# Engineering an antibody Fv against a PqqD family chaperone

A site built mostly from β-strands poses a mixed chemical problem. Its exposed aromatic and aliphatic side chains call for nonpolar cover, while its backbone and polar side chains need hydrogen-bond partners to replace displaced water. The target here, a PqqD family peptide modification chaperone from Allosaccharopolyspora coralli, presented such a site.

Target sequence: MKVNLCRHVTHSAFPDGSAVLLDGKAGRYWQLNETGNLMLKHLLSGQSATETARLMGSELPVSPAQLEHDLAILITQLESANLVRRKK

Starting Fv: VH: QVQLVESGGGVVQPGRSLRLSCAASGFTFSNSFMHWVRQAPGKGLEWVAVILQDPDAKSYIESVKGRFTISRDNSKNTLYLQMNSLRVEDTAVYYCALSRVNSGFSIENWGQGTLVTVSS VL: DVVMTQSPLSLAVTLGQPASISCRSTQSLLNNDGNSYLNWFQQRPGQSPRRLIYKASNRASGVPDRFSGSESGTDFTLKISRVEAEDVGLYYCMQSVQFPQTFGQGTKVEIK

Modelled complex:
Amino acid sequence: MKVNLCRHVTHSAFPDGSAVLLDGKAGRYWQLNETGNLMLKHLLSGQSATETARLMGSELPVSPAQLEHDLAILITQLESANLVRRKK
Amino acid sequence: QVQLVESGGGVVQPGRSLRLSCAASGFTFSNSFMHWVRQAPGKGLEWVAVILQDPDAKSYIESVKGRFTISRDNSKNTLYLQMNSLRVEDTAVYYCALSRVNSGFSIENWGQGTLVTVSS
Amino acid sequence: DVVMTQSPLSLAVTLGQPASISCRSTQSLLNNDGNSYLNWFQQRPGQSPRRLIYKASNRASGVPDRFSGSESGTDFTLKISRVEAEDVGLYYCMQSVQFPQTFGQGTKVEIK
Repeated sequence: MKVNLCRHVTHSAFPDGSAVLLDGKAGRYWQLNETGNLMLKHLLSGQSATETARLMGSELPVSPAQLEHDLAILITQLESANLVRRKK
Repeated sequence: QVQLVESGGGVVQPGRSLRLSCAASGFTFSNSFMHWVRQAPGKGLEWVAVILQDPDAKSYIESVKGRFTISRDNSKNTLYLQMNSLRVEDTAVYYCALSRVNSGFSIENWGQGTLVTVSS
Repeated sequence: DVVMTQSPLSLAVTLGQPASISCRSTQSLLNNDGNSYLNWFQQRPGQSPRRLIYKASNRASGVPDRFSGSESGTDFTLKISRVEAEDVGLYYCMQSVQFPQTFGQGTKVEIK
């Protein structure tokens, strides 16, 4: 399952690895810590949640199962906030 | 020591233009969000505009859209406000201001302000 | 737009006594990080504003501990535990949860 940013959403990354999503239509921001931003970058590059969890699990001291759970939460939150939309 | 120094204020007639500048130092300008906030004489504070670290990411109050343009030059550490079609109600002290994400986009530092007077 | 309403608009306080300023927003200021993005600023006569409080209750660097902020829902309070002569001036709340960012009307604090 892949996602795209909604059309009026800007992704702005910071040097510490964190980021913000700015919804230009609503004028609101969504903050991502370093891990959340890395998850989103993988998903936006076209990787599935399962592939993302495997890749991040090989680089981080967090299990792939926990990462897959956190990815599902992140996608649901961003979709509910109208920041991303799913692709098939 | 963050410093923000505004310039370019003055007295102009309605319908004319002014360009404000803000020279910034003491922080990494390219990583910051920059704002203009104004205060009419004897009145409260009014947020006017913001520009993010991406210079194309901007927002304005409705009353200045189409007339004011916020911009930044990261190579010169300078923020600008181009004000066209000025109206009497634009008369105010204009403050350059800085915010960062980690404080919840709070305005952390303010310049000393530059006075813009629009009168016939 | 989020409307911020301050109360009172003018406050006269005896030196050394507490002062309290209220700010109410028309909607939640809560961000996805769990913090309310409510800010307090002080503007002394003839000076630029300075930040006192951010994220509802965090004191900015260099701000004396007699200043504190608190929240309950959409109601926010700035307290000065013991007012000093240097605390005279205007106080503003501001929401920074969305654009346009918006200020309250201001509260003038004086010594009586």

Nothing was measured in a laboratory, and every structure and outcome was a computed prediction. Binder residues are marked VH or VL and numbered sequentially along each chain. Each trial was made on the best design so far, called the parent.

At the start, VH covered target Phe14, Pro15, Val20, Leu22 and Tyr29. VL ran along target Gly27 to Gln31, combining packing with hydrogen bonds.

1. The first trial swapped VH aspartate 54 to glutamate, VH phenylalanine 105 to tyrosine, VL asparagine 32 to leucine and VL tyrosine 37 to serine. It ranked far worse than the parent, and no reliable pose emerged. VL Asn32 had rested on target Trp30 and hydrogen-bonded to the backbone of target Gln31, a residue also engaged by VL Tyr37. A leucine side chain cannot hydrogen-bond and serine has little reach, so lost polar pairing was plausible, although no swap was isolated.

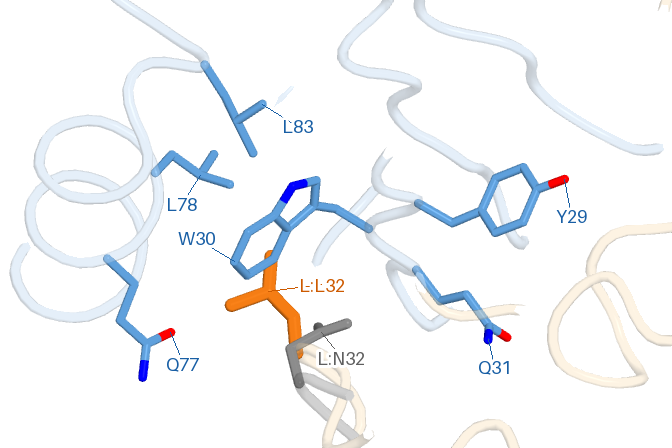
VL asparagine 32 to leucine, with the old side chain gray, the new one orange and target residues, including Trp30 and Gln31, blue. Only one of the repeated predictions is pictured each time, with dashes for its possible hydrogen bonds; the text counts only contacts that most of the models share.

2. Swapping VH glutamine 53 to glycine, VL tyrosine 37 to phenylalanine, VL serine 96 to arginine and VL phenylalanine 99 to tryptophan weakened the modelled interaction. The first three positions lost their hydrogen bonds to target Ala13, Gln31 and Tyr29, respectively. VL Trp99 still covered target Leu22 but left Tyr29, and its backbone hydrogen bond moved from target Gly27 to Ala26, perhaps to accommodate the larger ring.

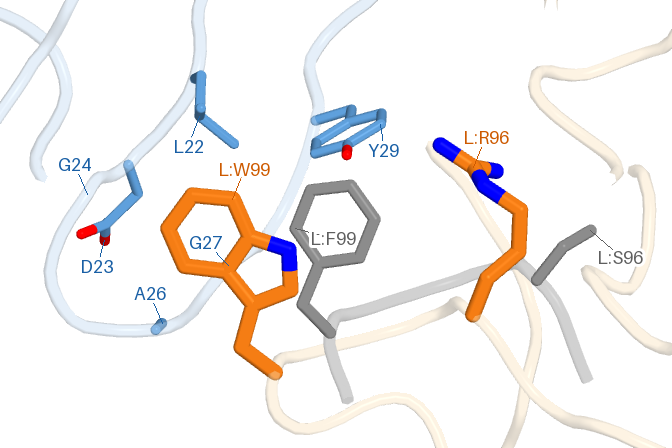
VL phenylalanine 99 to tryptophan and serine 96 to arginine, with target Leu22, Ala26, Gly27 and Tyr29.

3. The next trial combined VH asparagine 31 to glutamate, VL asparagine 32 to aspartate, VL serine 36 to threonine and VL valine 97 to leucine. It ranked worse, and the Fv docked differently. VH Glu31 lost the contact with target Pro15, VL Asp32 lay against target Leu5 instead of Trp30 and Gln31, and the VL Leu97 backbone bonded to target Ser12. Aspartate lacks asparagine's hydrogen-bond donor, which may have helped dislodge the original arrangement.

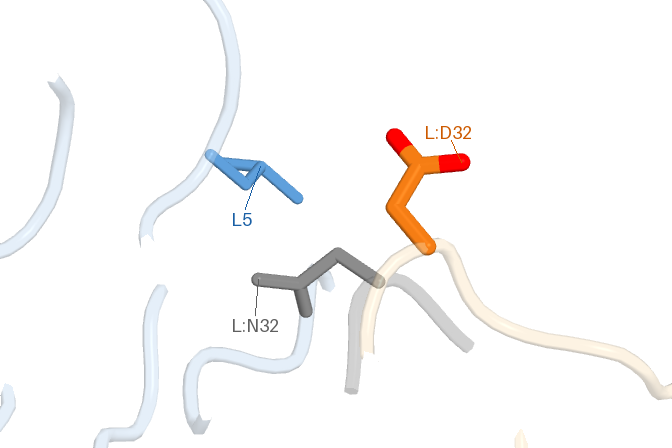
VL asparagine 32 to aspartate beside target Leu5, with the old binder superimposed on the new pose.

4. VH aspartate 54 to asparagine, together with VH phenylalanine 105 to tyrosine, was predicted to destabilize the complex. VH Asn54 gained a hydrogen bond to the target His11 backbone and leaned on target Ser12. VH Tyr105 stayed on target Tyr29 and bonded to Gln31, but left Val20. Polar groups must shed water before pairing, so the new bonds may not have repaid the lost nonpolar contact.

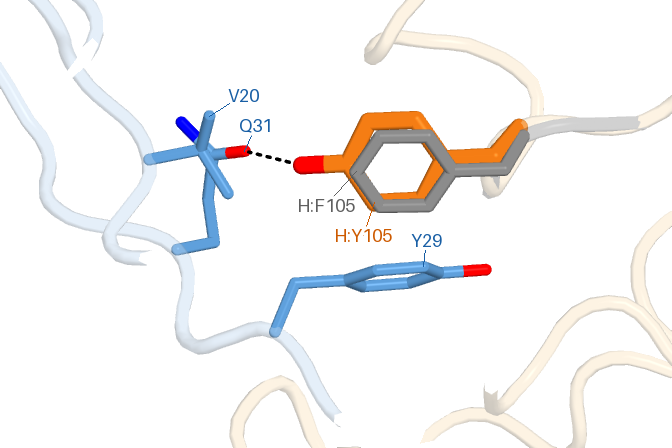
VH phenylalanine 105 to tyrosine, with target Val20, Tyr29 and Gln31.

5. Swapping VH asparagine 31 to aspartate and VH asparagine 102 to lysine left the ranking about the same. VH Asp31 sat against target Pro15 as the similarly shaped asparagine had. VH Lys102 only grazed target Asp16, forming no steady salt bridge despite the opposite charges. Neither swap was kept.

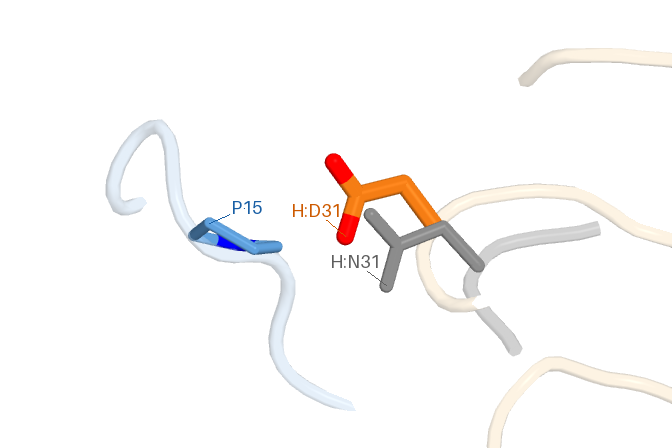
VH asparagine 31 to aspartate beside target Pro15.

6. VH valine 101 to alanine made no appreciable difference to the modelled interaction. Alanine still touched target Phe14, and a backbone hydrogen bond to target Gln31 replaced packing there. VH Phe105 now reached target Gln31, while VL Asn31 and Val97 gained contacts with target Tyr29 and Arg28, respectively. These adjustments may have offset the smaller side chain, and the parent was retained.

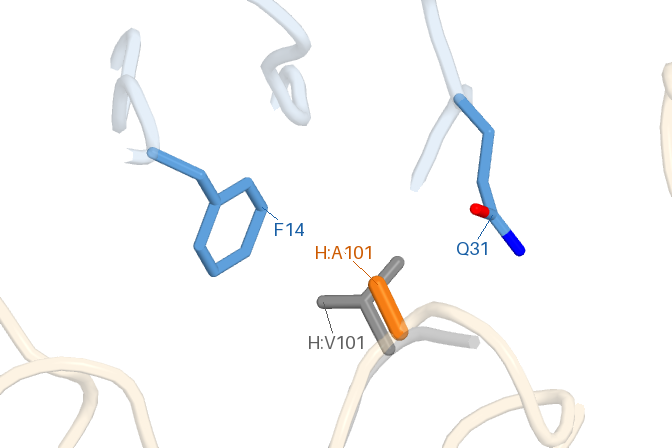
VH valine 101 to alanine, with target Phe14 and Gln31.

7. With VL aspartate 33 swapped to asparagine and VL tyrosine 37 to glutamine, the design ranked better and became the parent. VL Asn33 only brushed target Gln31, as aspartate had, and VL Gln37 gave up tyrosine's hydrogen bond to that residue. However, VL Asn31 now bonded to target Gln31, and VH Ser59 engaged target Gly24. Removing a charge and a bulky ring may have let the Fv settle more favorably, but the two effects were not separated.

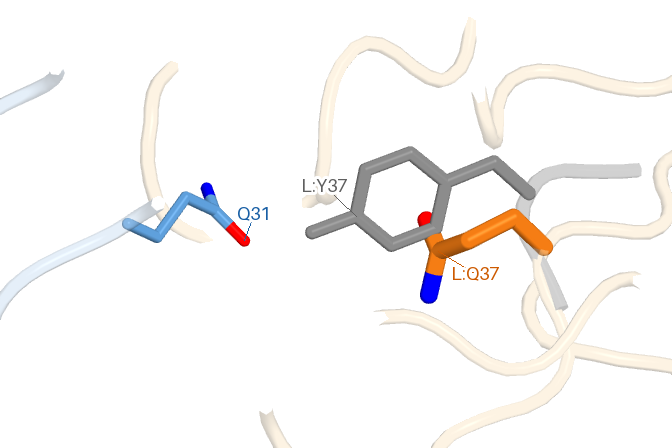
VL tyrosine 37 to glutamine near target Gln31.

8. VH leucine 52 to asparagine and VL asparagine 32 to glycine were together predicted to destabilize the complex greatly. The variant could not be placed with confidence. In the parent, VH Leu52 had covered target Val20 and Leu22, a nonpolar patch poorly suited to an amide. Glycine removed the VL side chain that met target Trp30 and the Gln31 backbone. Either loss could have been responsible.

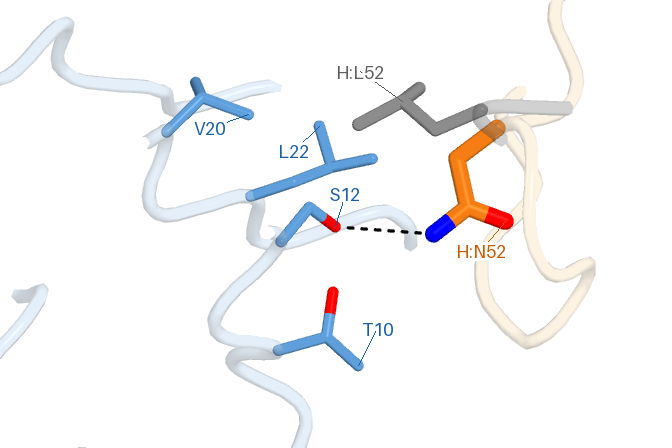
VH leucine 52 to asparagine, with target Thr10, Ser12, Val20 and Leu22.

9. A variant carrying VH glutamine 53 to methionine and VL phenylalanine 99 to methionine ranked about level with the parent and was set aside. VH Met53 stayed against target Phe14 without the hydrogen bond to Ala13. VL Met99 preserved packing and backbone pairing with target Gly27 but lost Leu22 and Tyr29. Flexible nonpolar side chains apparently sufficed, at least in combination.

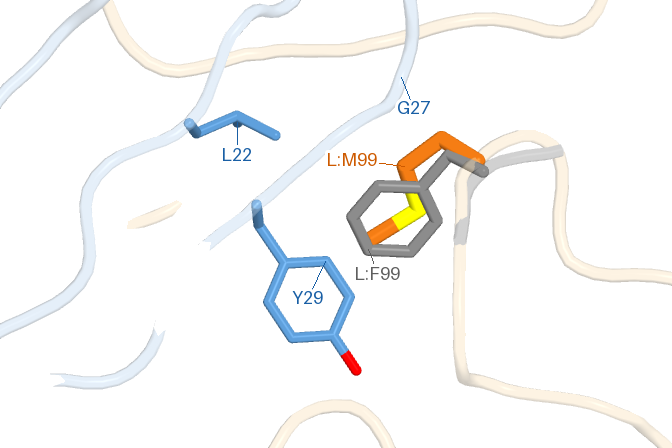
VL phenylalanine 99 to methionine, with target Leu22, Gly27 and Tyr29.

10. This trial swapped VH valine 101 to threonine, VH glycine 104 to lysine, VH phenylalanine 105 to leucine and VL serine 96 to histidine. The modelled interaction became much weaker, with no dependable pose. VH Val101 had lain on target Phe14 and VH Phe105 on target Val20 and Tyr29, while VH Gly104 and VL Ser96 both bordered that tyrosine. Poorer nonpolar cover and crowding were both possible causes.

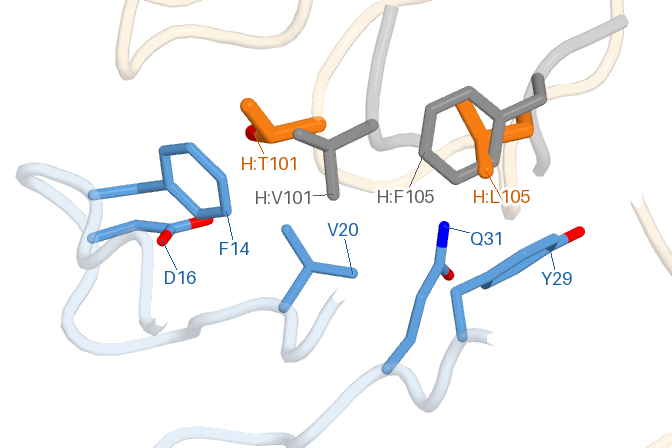
VH valine 101 to threonine and phenylalanine 105 to leucine, with target Phe14, Val20, Tyr29 and Gln31.

11. VH asparagine 31 to aspartate, VH serine 99 to glutamate, VH serine 103 to glycine and VL glutamine 101 to phenylalanine were jointly predicted to stabilize the complex, and all passed into the parent. VH Glu99 packed against and hydrogen-bonded to target Tyr29, which the shorter serine had not engaged. A carboxylate pairs well with a phenolic hydroxyl, making this a plausible but unisolated contributor. VH Asp31 sat more firmly on target Pro15, while VH Gly103 and VL Phe101 made no lasting target contact. Elsewhere, VH Phe33 gained target Val20 and Tyr29, and VH Gln53 bonded to target Ser12, although the contacts gained in trial 7 disappeared.

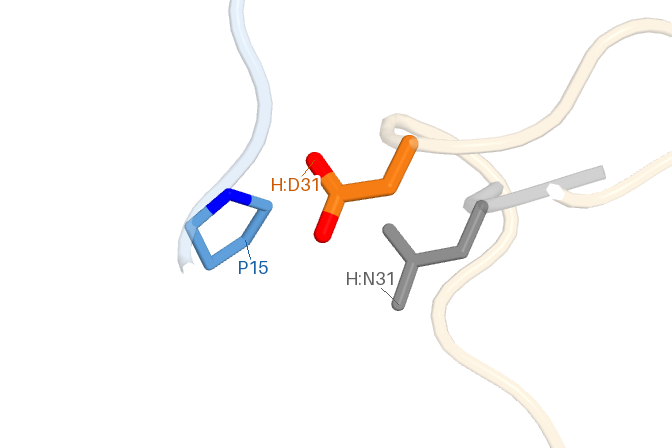
VH asparagine 31 to aspartate, shown with target Pro15.

12. VH asparagine 102 to lysine, now tried alone, had essentially no effect on the ranking and was not kept. Asparagine had only skimmed target Asp16, and lysine made no persistent contact. As in trial 5, a nearby opposite charge did not produce a salt bridge.

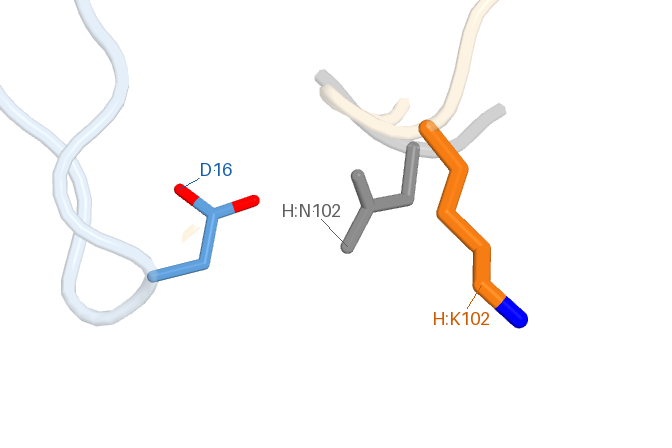
VH asparagine 102 to lysine near target Asp16.

13. VL alanine 56 to valine left the modelled interaction about as strong as before, and the parent stood. Neither residue made steady contact with the target, so the added methyl groups presumably had nothing there to cover.

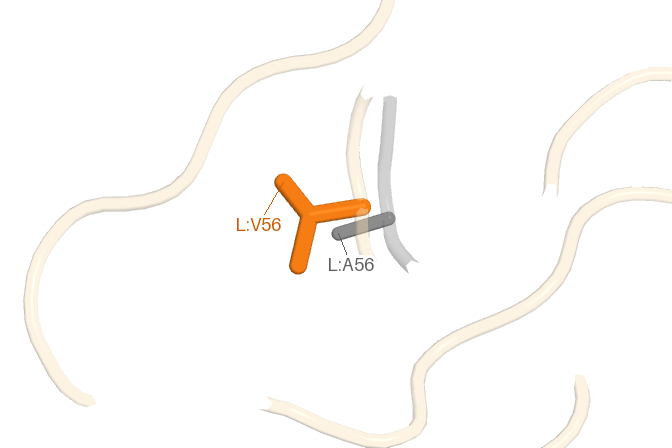
VL alanine 56 to valine, with no target residue near enough to draw.

14. Pairing VL asparagine 32 to aspartate with VL valine 97 to alanine gave a design that ranked far worse and had no trustworthy pose. VL Val97 had made only glancing contacts, whereas VL Asn32 had fitted against target Trp30 and Gln31 and bonded to the latter's backbone. Exchanging that amide for a carboxylate was therefore the likelier cause, although the alanine could have contributed.

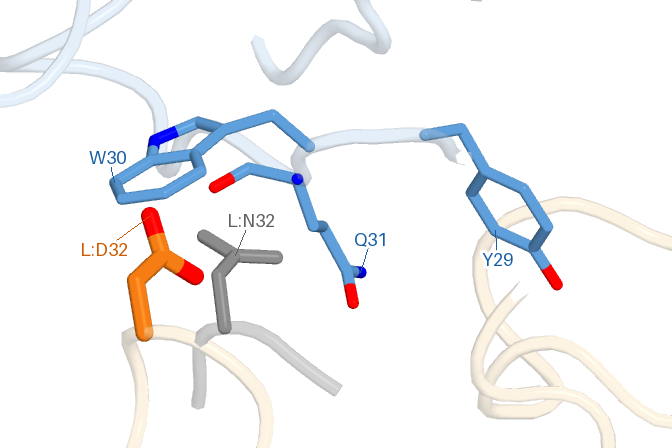
VL asparagine 32 to aspartate, with target Tyr29, Trp30 and Gln31.

15. Swapping VH glutamine 53 to proline and VL asparagine 31 to arginine weakened the modelled interaction sharply, and the pose changed. Proline, which constrains the backbone and has no hydrogen-bond donor, kept none of glutamine's contacts with target Ser12, Ala13 and Phe14. VL Arg31 formed a salt bridge with target Asp70 and touched Ile73, both outside the original site. These new contacts evidently did not compensate.

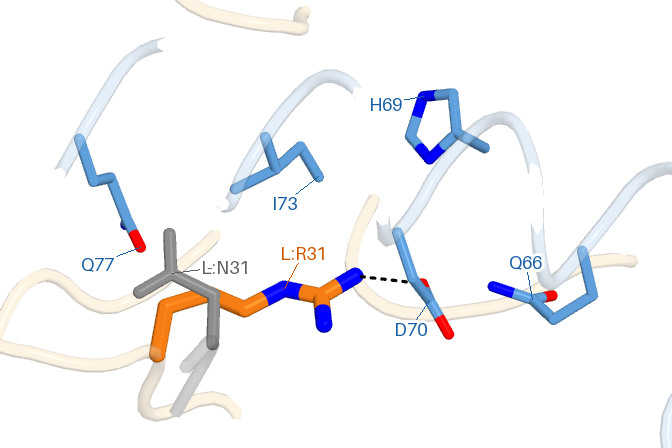
VL asparagine 31 to arginine near target Asp70 and Ile73, with the old binder superimposed on the new pose.

16. VH proline 55 to glutamate strengthened the modelled interaction and was carried into the parent. Neither residue held a steady target contact, and the hydrogen bond from VH Gln53 to target Ser12 was lost, so the contacts did not explain the gain. Greater loop freedom or altered surface charge remained conjectures.

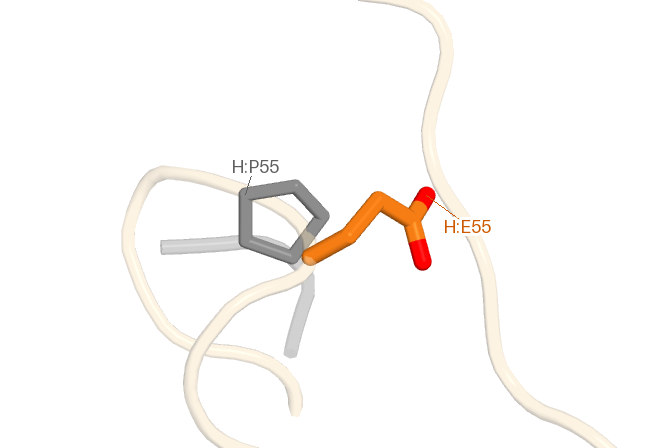
VH proline 55 to glutamate, with no target residue close enough to show.

17. VH glutamate 99 to serine, VH valine 101 to phenylalanine, VL asparagine 32 to aspartate and VL glutamine 98 to glutamate were predicted to destabilize the complex severely. No convincing pose was found, and the parent stood. The swaps removed the carboxylate paired with target Tyr29 and the amide paired with the target Gln31 backbone, and may have crowded target Phe14. Any attraction between VL Glu98 and target Arg28, glutamine's former partner, was insufficient to compensate.

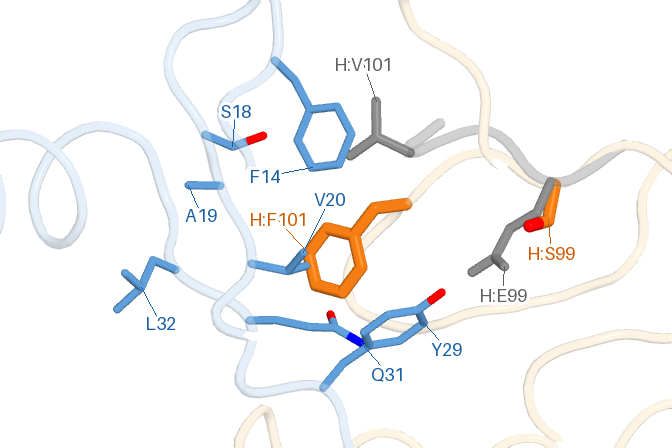
VH valine 101 to phenylalanine and glutamate 99 to serine near target Phe14, Val20 and Tyr29, with the variant superimposed on the parent's pose.

The best design overall came from trial 16 and ranked far better than the start, with a confidently predicted interface. Its new residues were VH Asp31, Glu55, Glu99 and Gly103, and VL Asn33, Gln37 and Phe101.

Final Fv: VH: QVQLVESGGGVVQPGRSLRLSCAASGFTFSDSFMHWVRQAPGKGLEWVAVILQDEDAKSYIESVKGRFTISRDNSKNTLYLQMNSLRVEDTAVYYCALERVNGGFSIENWGQGTLVTVSS VL: DVVMTQSPLSLAVTLGQPASISCRSTQSLLNNNGNSQLNWFQQRPGQSPRRLIYKASNRASGVPDRFSGSESGTDFTLKISRVEAEDVGLYYCMQSVQFPFTFGQGTKVEIK

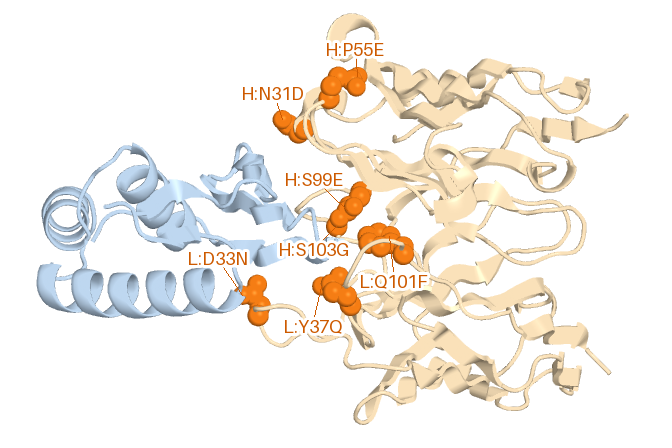
The final complex, with the target pale blue, the binder pale orange and side chains that differ from the start as orange spheres.

The predictions favored nonpolar cover for target Phe14, Val20, Leu22 and Tyr29, supplied by aromatic VH Phe33, VH Phe105 and VL Phe99 and aliphatic VH Leu52 and Val101. There was some latitude, since alanine was tolerated at VH 101, as were methionines at VH 53 and VL 99 together.

Around this core, they favored well-placed hydrogen-bond partners. In the final model, VH Glu99 paired with target Tyr29, VH Gln53 with the target Ala13 backbone, VL Asn32 and Asn33 with target Gln31, and VL Gln98 with target Arg28. The backbones of VL Leu30 and Phe99 bonded to target Arg28 and Gly27, respectively. Outside the contact surface, glutamate was preferred to proline at VH 55.

The clearest thing to avoid was replacing VL Asn32: every variant that did so ranked worse, although each carried other swaps. With the same caution, the predictions disfavored more polar residues at VH 52, 101 and 105, glycine or proline at VH 53, and large side chains at VH 104 or VL 96 beside target Tyr29.